Q: What are the target and the starting binder?

A: The target is an archaeal protein with an AsnC/Lrp transcription regulator ligand-binding domain, and the binder is a nanobody.

Target: MRRLELMELSGSVKAVLHLFVESGKLEDVCERLAKLPQTLDVYEVTGEYDIIAIIAVSSVEELRKFTSKVLPSVEGVKSSVTSVILHTHKRNGVETWE

Starting nanobody: QVQLVESGGGLVQAGGSLRLSCAASGSIYHVSDRGWYRQAPGKQRELVAAIDSDGETEYADSVKGRFTISRDNAKNTVYLQMNSLKPGDTAVYYCNLFQEYGNLWSMYWGQGTQVTVSS

Predicted complex (target, then binder):
């Protein structure tokens, strides 16, 4: 809770979105996610998930709205797990202080 | 790790009523929201009704006054009472569940139940 409050003071809340999608819907879901203004990155992945996306919003309240209002509108998603990024140590090969 | 099973759909005459149920099983932690959505052929999936952990509800304008969402937390079940049904309510109805566990937020969908309203 306190770490999330500090992230809100900085003006950014970032999260990792892991998605499982319906058979045959992978490209459609990726394209839909890529067009969302909150999306920073969208990756098709191997392993236990089909898609990993990085999203950014301005606050915890906006993250809650994204997960409850925006994400359900993305057809083809079977389930998703959203993990809040508490601290970024390195980004695009460059160490950071977030 | 959460499975949702909808039931209660079927064929009903206009003006009739149906009650949908959606039971959740598996690893249930802190459920933040339960909802009902619907999708008619050729249309986008739309929110019908939602209920949050505080019991606050939200409804699509097209169903206000006719549909009621409710829940039984002991049974991990959410309901949709649908009254005064119209042919325009014909759709596949899906339930969903949002939950939180630490810094993890997860969402699950059911497989859907068909509701058909004949004129």

Numbering runs sequentially along each chain, without an antibody scheme. All structures and outcomes here are computed, and none is confirmed by experiment.

Q: Where do they meet?

A: The nanobody's CDR3 loop runs along the target strand from Lys78 to Val84, making backbone hydrogen bonds. Its side chains also reach a helical stretch from Val60 to Pro72. Nanobody framework residues Tyr37 and Trp109 rest against target Pro72, and Gln39 hydrogen-bonds to target Glu75.

Q: What happens on swapping tryptophan 105 to tyrosine and methionine 107 to glycine in CDR3?

A: The score holds about level, so the starting design stays. Tyr105 keeps target Leu63 and rests against Thr82 but loses Val60 and Arg64. Gly107 gives up target Leu71 and Pro72. Both retain their backbone bonds to the strand, which may cushion the losses.

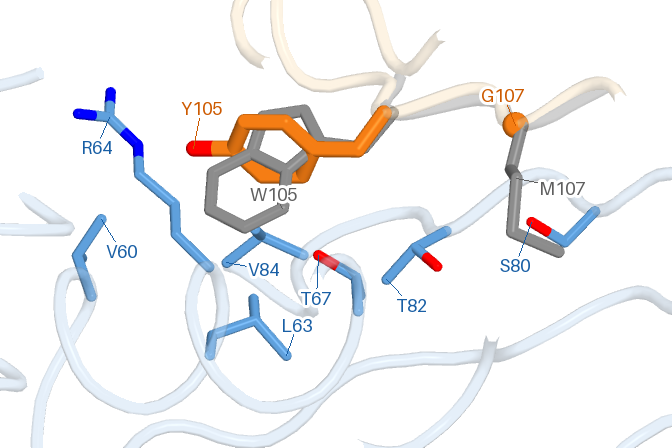
Tyr105 and Gly107 near target Leu63, Ser80 and Thr82, with old side chains gray, new ones orange and target residues blue. The close-ups each come from a single predicted structure, whose polar contacts are dashed; the text counts only contacts that most of the models share.

Q: And glutamate 58 to aspartate in CDR2, with phenylalanine 98 to serine in CDR3?

A: Again there is little difference, and neither is kept. The shorter Asp58 loses the salt bridge to target Lys69, while Ser98 keeps Ser68 but leaves Thr67 and Pro72. New contacts from nanobody Trp105 and Trp109 may compensate.

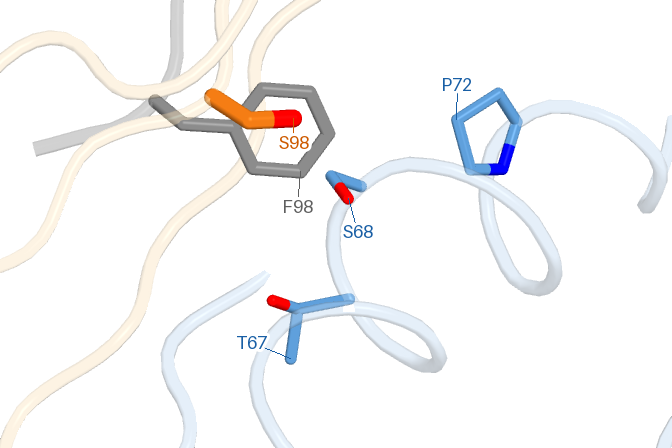
Phenylalanine 98 to serine, beside target Thr67, Ser68 and Pro72.

Q: What about phenylalanine 98 to proline?

A: The modelled interface deteriorates, and the prediction no longer places the nanobody reliably. Proline has no backbone NH and restricts the chain's shape, so it may distort the base of CDR3.

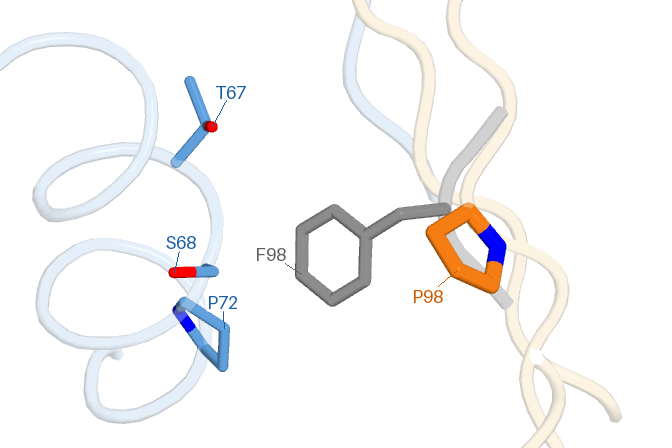
Phenylalanine 98 to proline, with target Thr67, Ser68 and Pro72.

Q: And phenylalanine 98 to glutamine?

A: This is superior by the score and becomes the best design so far. Gln98 touches only target Ser68, dropping Thr67 and Pro72. A flexible polar side chain may suit that serine, though the contacts alone don't explain the gain.

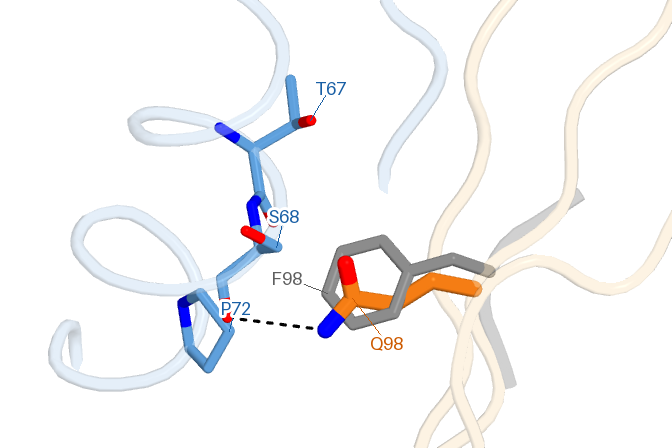
Phenylalanine 98 to glutamine, near target Thr67, Ser68 and Pro72.

Q: Building on that, glutamate 100 to glutamine and tryptophan 105 to phenylalanine?

A: The modelled interface improves, and both swaps carry forward. Neutral Gln100 gives up the salt bridge to target Arg64 and only grazes it. Trp105 lay against target Leu63 and Val84 in the preceding best design, whereas Phe105 meets Leu63, Arg64 and Thr67. The smaller ring may fit the helix better, but the credit cannot be divided.

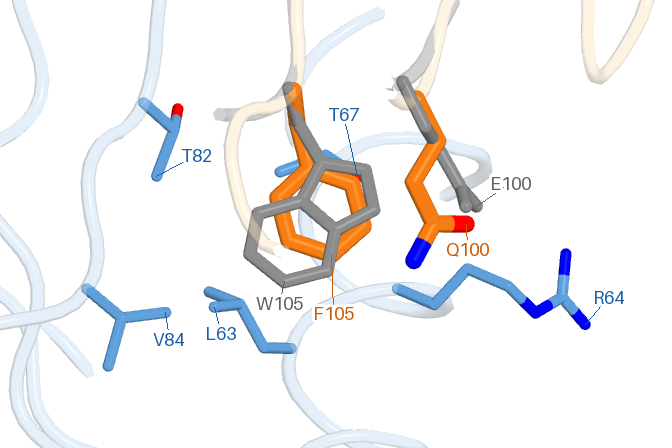
The swaps to Gln100 and Phe105, with target Leu63, Arg64, Thr67 and Val84.

Q: What does glutamate 56 to serine do in CDR2?

A: It leaves the score essentially unchanged and is not adopted. Neither side chain makes lasting contact with the target.

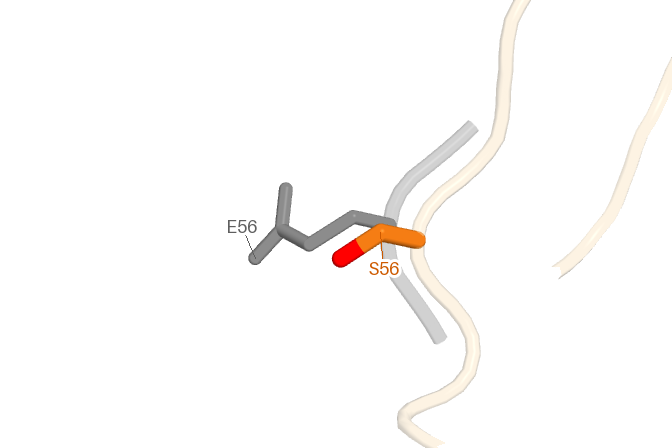
Glutamate 56 to serine, with no target residue close enough to draw.

Q: And tyrosine 108 to valine in CDR3?

A: That design is inferior by the score, so Tyr108 stays. Valine still touches target Ser79, but neighbouring nanobody Met107 loses target Pro72, suggesting a shift in the loop.

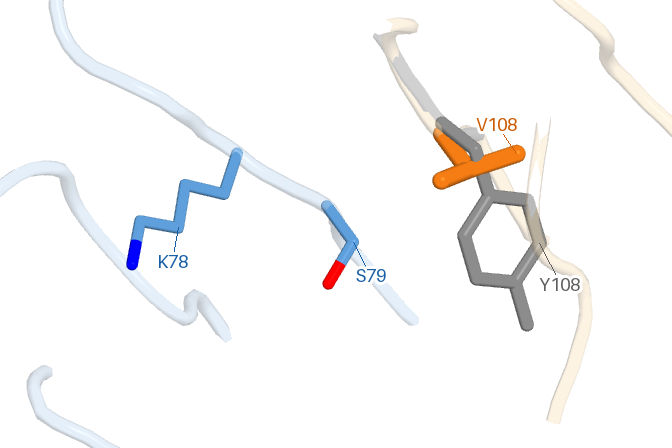
Tyrosine 108 to valine, beside target Lys78 and Ser79.

Q: How about phenylalanine 105 to leucine?

A: The modelled interface deteriorates sharply. Leucine keeps target Leu63 and the backbone bond to Thr82 but loses Arg64 and Thr67. Being hydrophobic is apparently not enough without the ring's breadth.

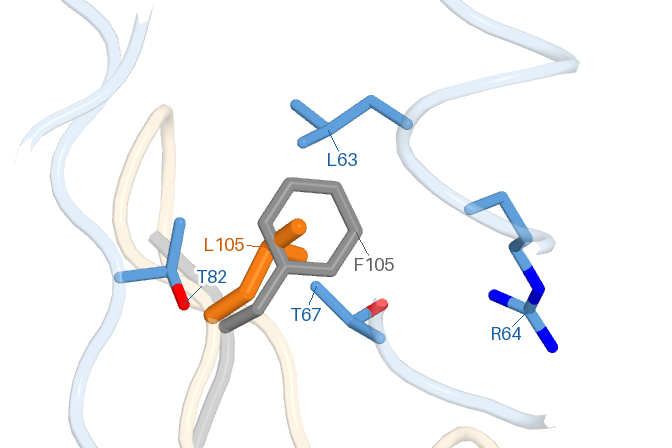
Phenylalanine 105 to leucine, among target Leu63, Arg64, Thr67 and Thr82.

Q: What about valine 31 to isoleucine in CDR1, plus tyrosine 101 to aspartate and asparagine 103 to leucine in CDR3?

A: Together they improve the modelled interface, giving a new best design so far. Positions 31 and 101 stay clear of the target. Asn103 touched target Leu4 and Val84, and Leu103 adds Met1 and Val60. A nonpolar side chain in that nonpolar patch is a plausible cause, though this design doesn't isolate it.

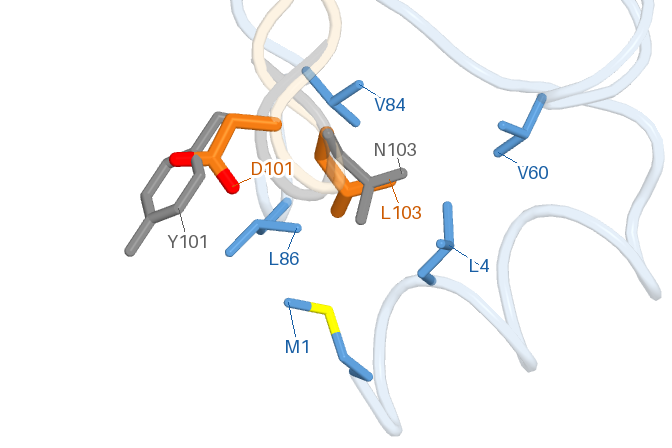
The swaps to Leu103 and Asp101, with target Met1, Leu4, Val60 and Val84.

Q: And glutamine 100 to leucine, leucine 104 to phenylalanine and tyrosine 108 to asparagine?

A: The result is far inferior by the score. Position 100 still skims target Arg64 and 104 still meets Val81, but Asn108 only brushes Lys78 and Ser79, where tyrosine sat against Ser79. Nanobody Arg45 loses its packing with target Glu75, while Asp33 gains a salt bridge to target Arg64. No single swap can be blamed.

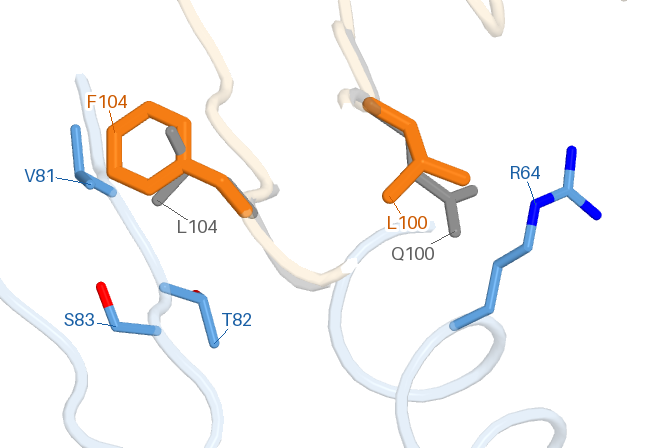
The swaps to Phe104 and Leu100, near target Arg64, Val81 and Ser83.

Q: What if leucine 103 goes to arginine?

A: The modelled interface deteriorates greatly. Arg103 makes a backbone bond to target Val84 and touches Leu86, but abandons Met1, Leu4 and Val60. Its charge probably suits that patch poorly. Nanobody Arg45 also loses target Glu75, and the Asp33 salt bridge reappears without rescuing the design.

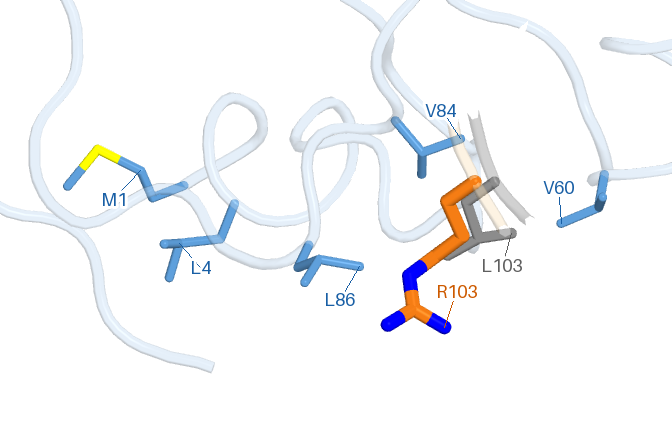
Leucine 103 to arginine, with target Met1, Leu4, Val60, Val84 and Leu86.

Q: And leucine 104 to glycine?

A: By the score, it is inferior. Leucine covered target Val81, whereas glycine merely grazes Thr82, and nanobody Leu103 loses target Val60. Removing the side chain probably costs both nonpolar contact and loop rigidity.

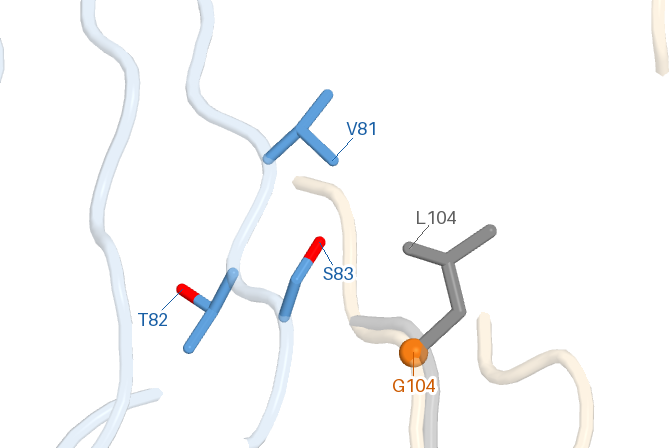
Leucine 104 to glycine, along target Val81, Thr82 and Ser83.

Q: What about phenylalanine 105 to tyrosine with methionine 107 to leucine?

A: The modelled interface deteriorates. Tyr105 keeps the ring's contacts and adds target Thr82, but nanobody Leu103 loses target Val60. Leu107 holds target Leu71 and Pro72 while missing Val77, which methionine reaches in the best design so far. Either the added hydroxyl or the branched leucine could be responsible.

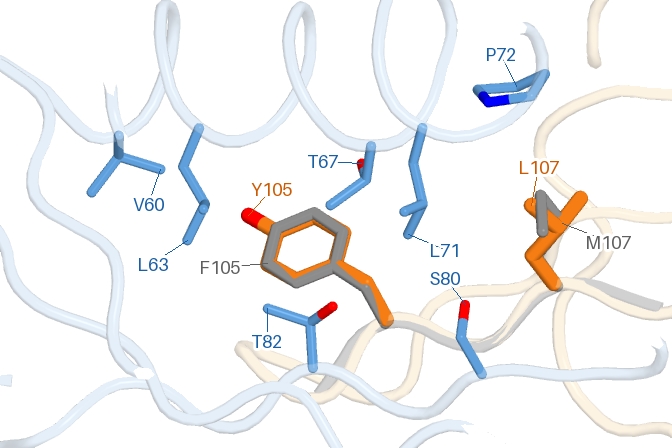
The swaps to Tyr105 and Leu107, with target Val60, Leu63, Leu71 and Pro72.

Q: And serine 106 to threonine, also in CDR3?

A: The score barely moves, so serine remains. Ser106 skims target Ser80 and Val81, and threonine sits more firmly against Val81, with no evident benefit.

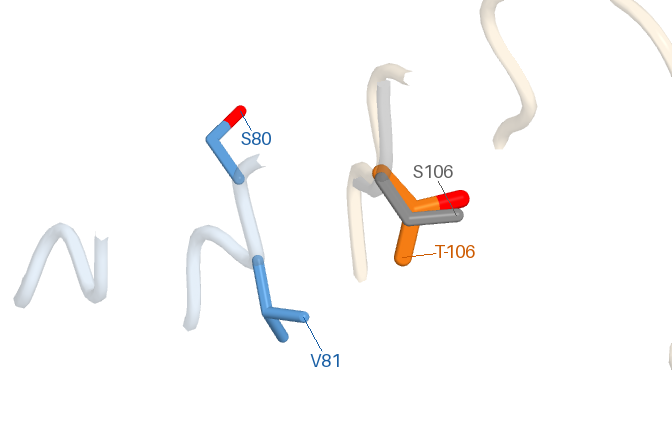
Serine 106 to threonine, beside target Ser80 and Val81.

Q: How do serine 106 to alanine, methionine 107 to lysine and tyrosine 108 to phenylalanine fare?

A: They are far inferior by the score, and the complex has no dependable predicted arrangement. Lysine would put a charge where methionine met nonpolar target Leu71, Pro72 and Val77. That makes it a suspect, though the other swaps may contribute.

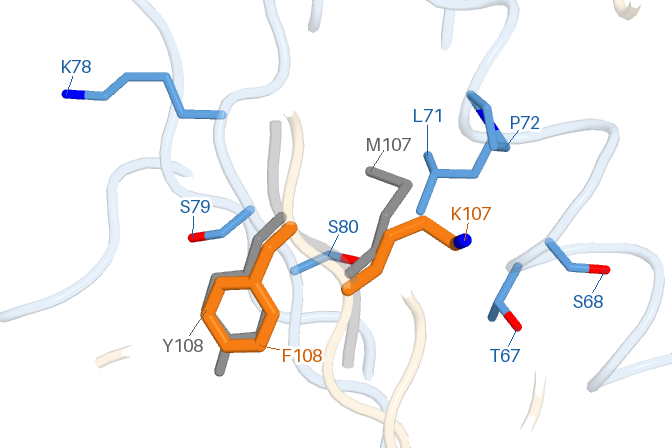
The swaps to Lys107 and Phe108, with target Leu71, Pro72, Ser79 and Ser80.

Q: And serine 106 to alanine with tyrosine 108 to threonine?

A: This pair scores about the same and is not kept. Ala106 skims the strand as serine did, and Thr108 keeps target Ser79, although nanobody Arg45 and Leu103 lose packing with target Glu75 and Met1, respectively. Threonine resembles valine in shape, so its hydroxyl may help, but the accompanying alanine clouds that comparison.

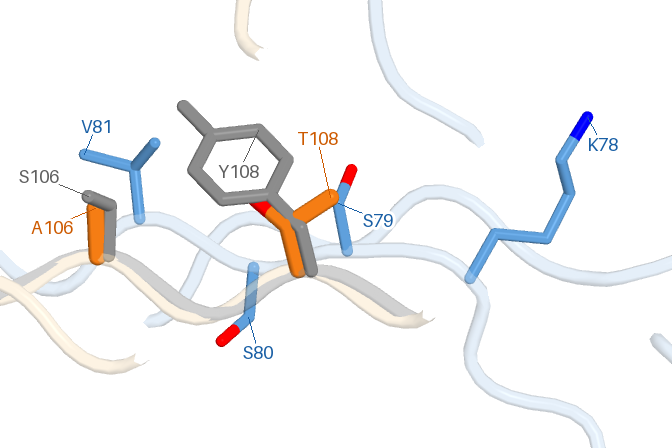
The swaps to Thr108 and Ala106, along target Lys78 to Val81.

Q: What does tyrosine 29 to aspartate do in CDR1?

A: It improves the modelled interface and becomes the best design so far. Neither residue has a lasting target contact, and nanobody Leu103 even loses target Met1, so the contacts don't explain the gain.

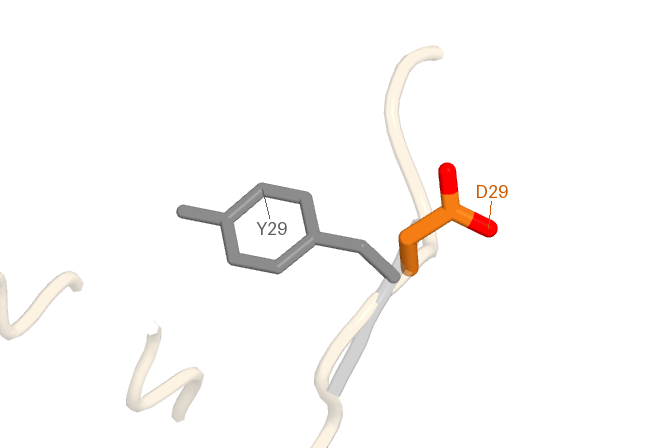
Tyrosine 29 to aspartate, with no target residue near enough to show.

Q: And methionine 107 to threonine?

A: The design is inferior by the score. Threonine keeps the backbone bond to target Ser80 and adds another hydrogen bond there, but loses Leu71 and Pro72. That lost packing may matter, although the earlier design with Gly107 and Tyr105 tolerated it.

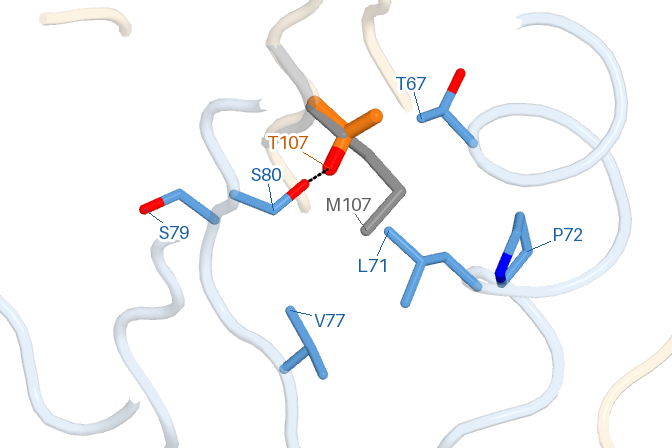
Methionine 107 to threonine, with target Leu71, Pro72 and Ser80.

Q: What about phenylalanine 105 to tryptophan with methionine 107 to leucine?

A: The modelled interface deteriorates markedly. Trp105 keeps target Leu63 and Thr67 and gains Thr82 and Val84, but loses Arg64. Leu107 retains methionine's contacts, while nanobody Leu103 again loses target Val60. The larger ring may crowd its neighbour, though leucine's share is unresolved.

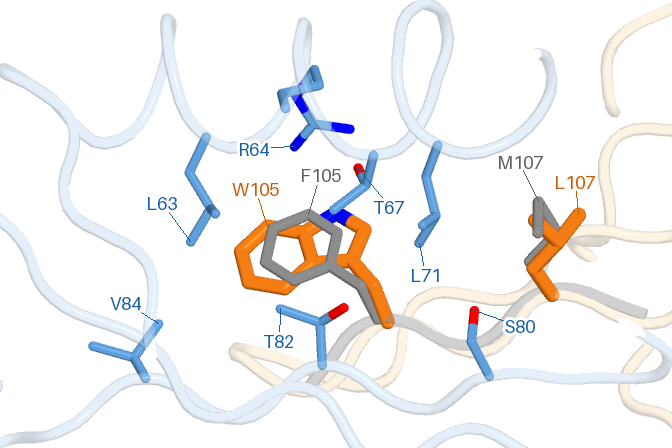
The swaps to Trp105 and Leu107, with target Leu63, Arg64, Leu71 and Val84.

Q: Which design is best overall?

A: It is the one carrying Asp29, Ile31, Gln98, Gln100, Asp101, Leu103 and Phe105. It is far superior to the start by the score, and its interface is predicted with confidence.

Final nanobody: QVQLVESGGGLVQAGGSLRLSCAASGSIDHISDRGWYRQAPGKQRELVAAIDSDGETEYADSVKGRFTISRDNAKNTVYLQMNSLKPGDTAVYYCNLQQQDGLLFSMYWGQGTQVTVSS

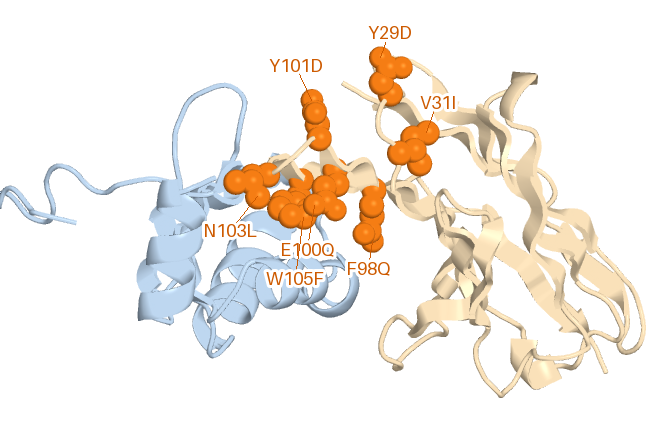
The final complex, with the target pale blue, the nanobody pale orange and the changed side chains as orange spheres.

Q: What does this target want from a binder?

A: The predictions favor a chain running along the target strand, with backbone bonds from nanobody positions 105, 107 and 109 to target Thr82, Ser80 and Lys78. Nonpolar side chains fill in around it: leucine at 103 against target Leu4, Val60 and Val84, leucine at 104 over Val81, phenylalanine at 105 against Leu63, Arg64 and Thr67, and methionine at 107 against Leu71 and Pro72.

They also favor glutamine at 98 beside target Ser68, tyrosine or perhaps threonine at 108 beside Ser79, and, for unclear reasons, aspartate at 29. The framework contacts with target Pro72 and Glu75 persist. Positions 56 and 106 tolerate the swaps tried, and salt bridges to target Arg64 and Lys69 appear dispensable.

The predictions argue against proline at 98, arginine at 103, glycine at 104, leucine at 105, threonine at 107 and valine at 108. Larger rings at 105 and lysine at 107 also look unfavorable, though those swaps appear only in combination with others.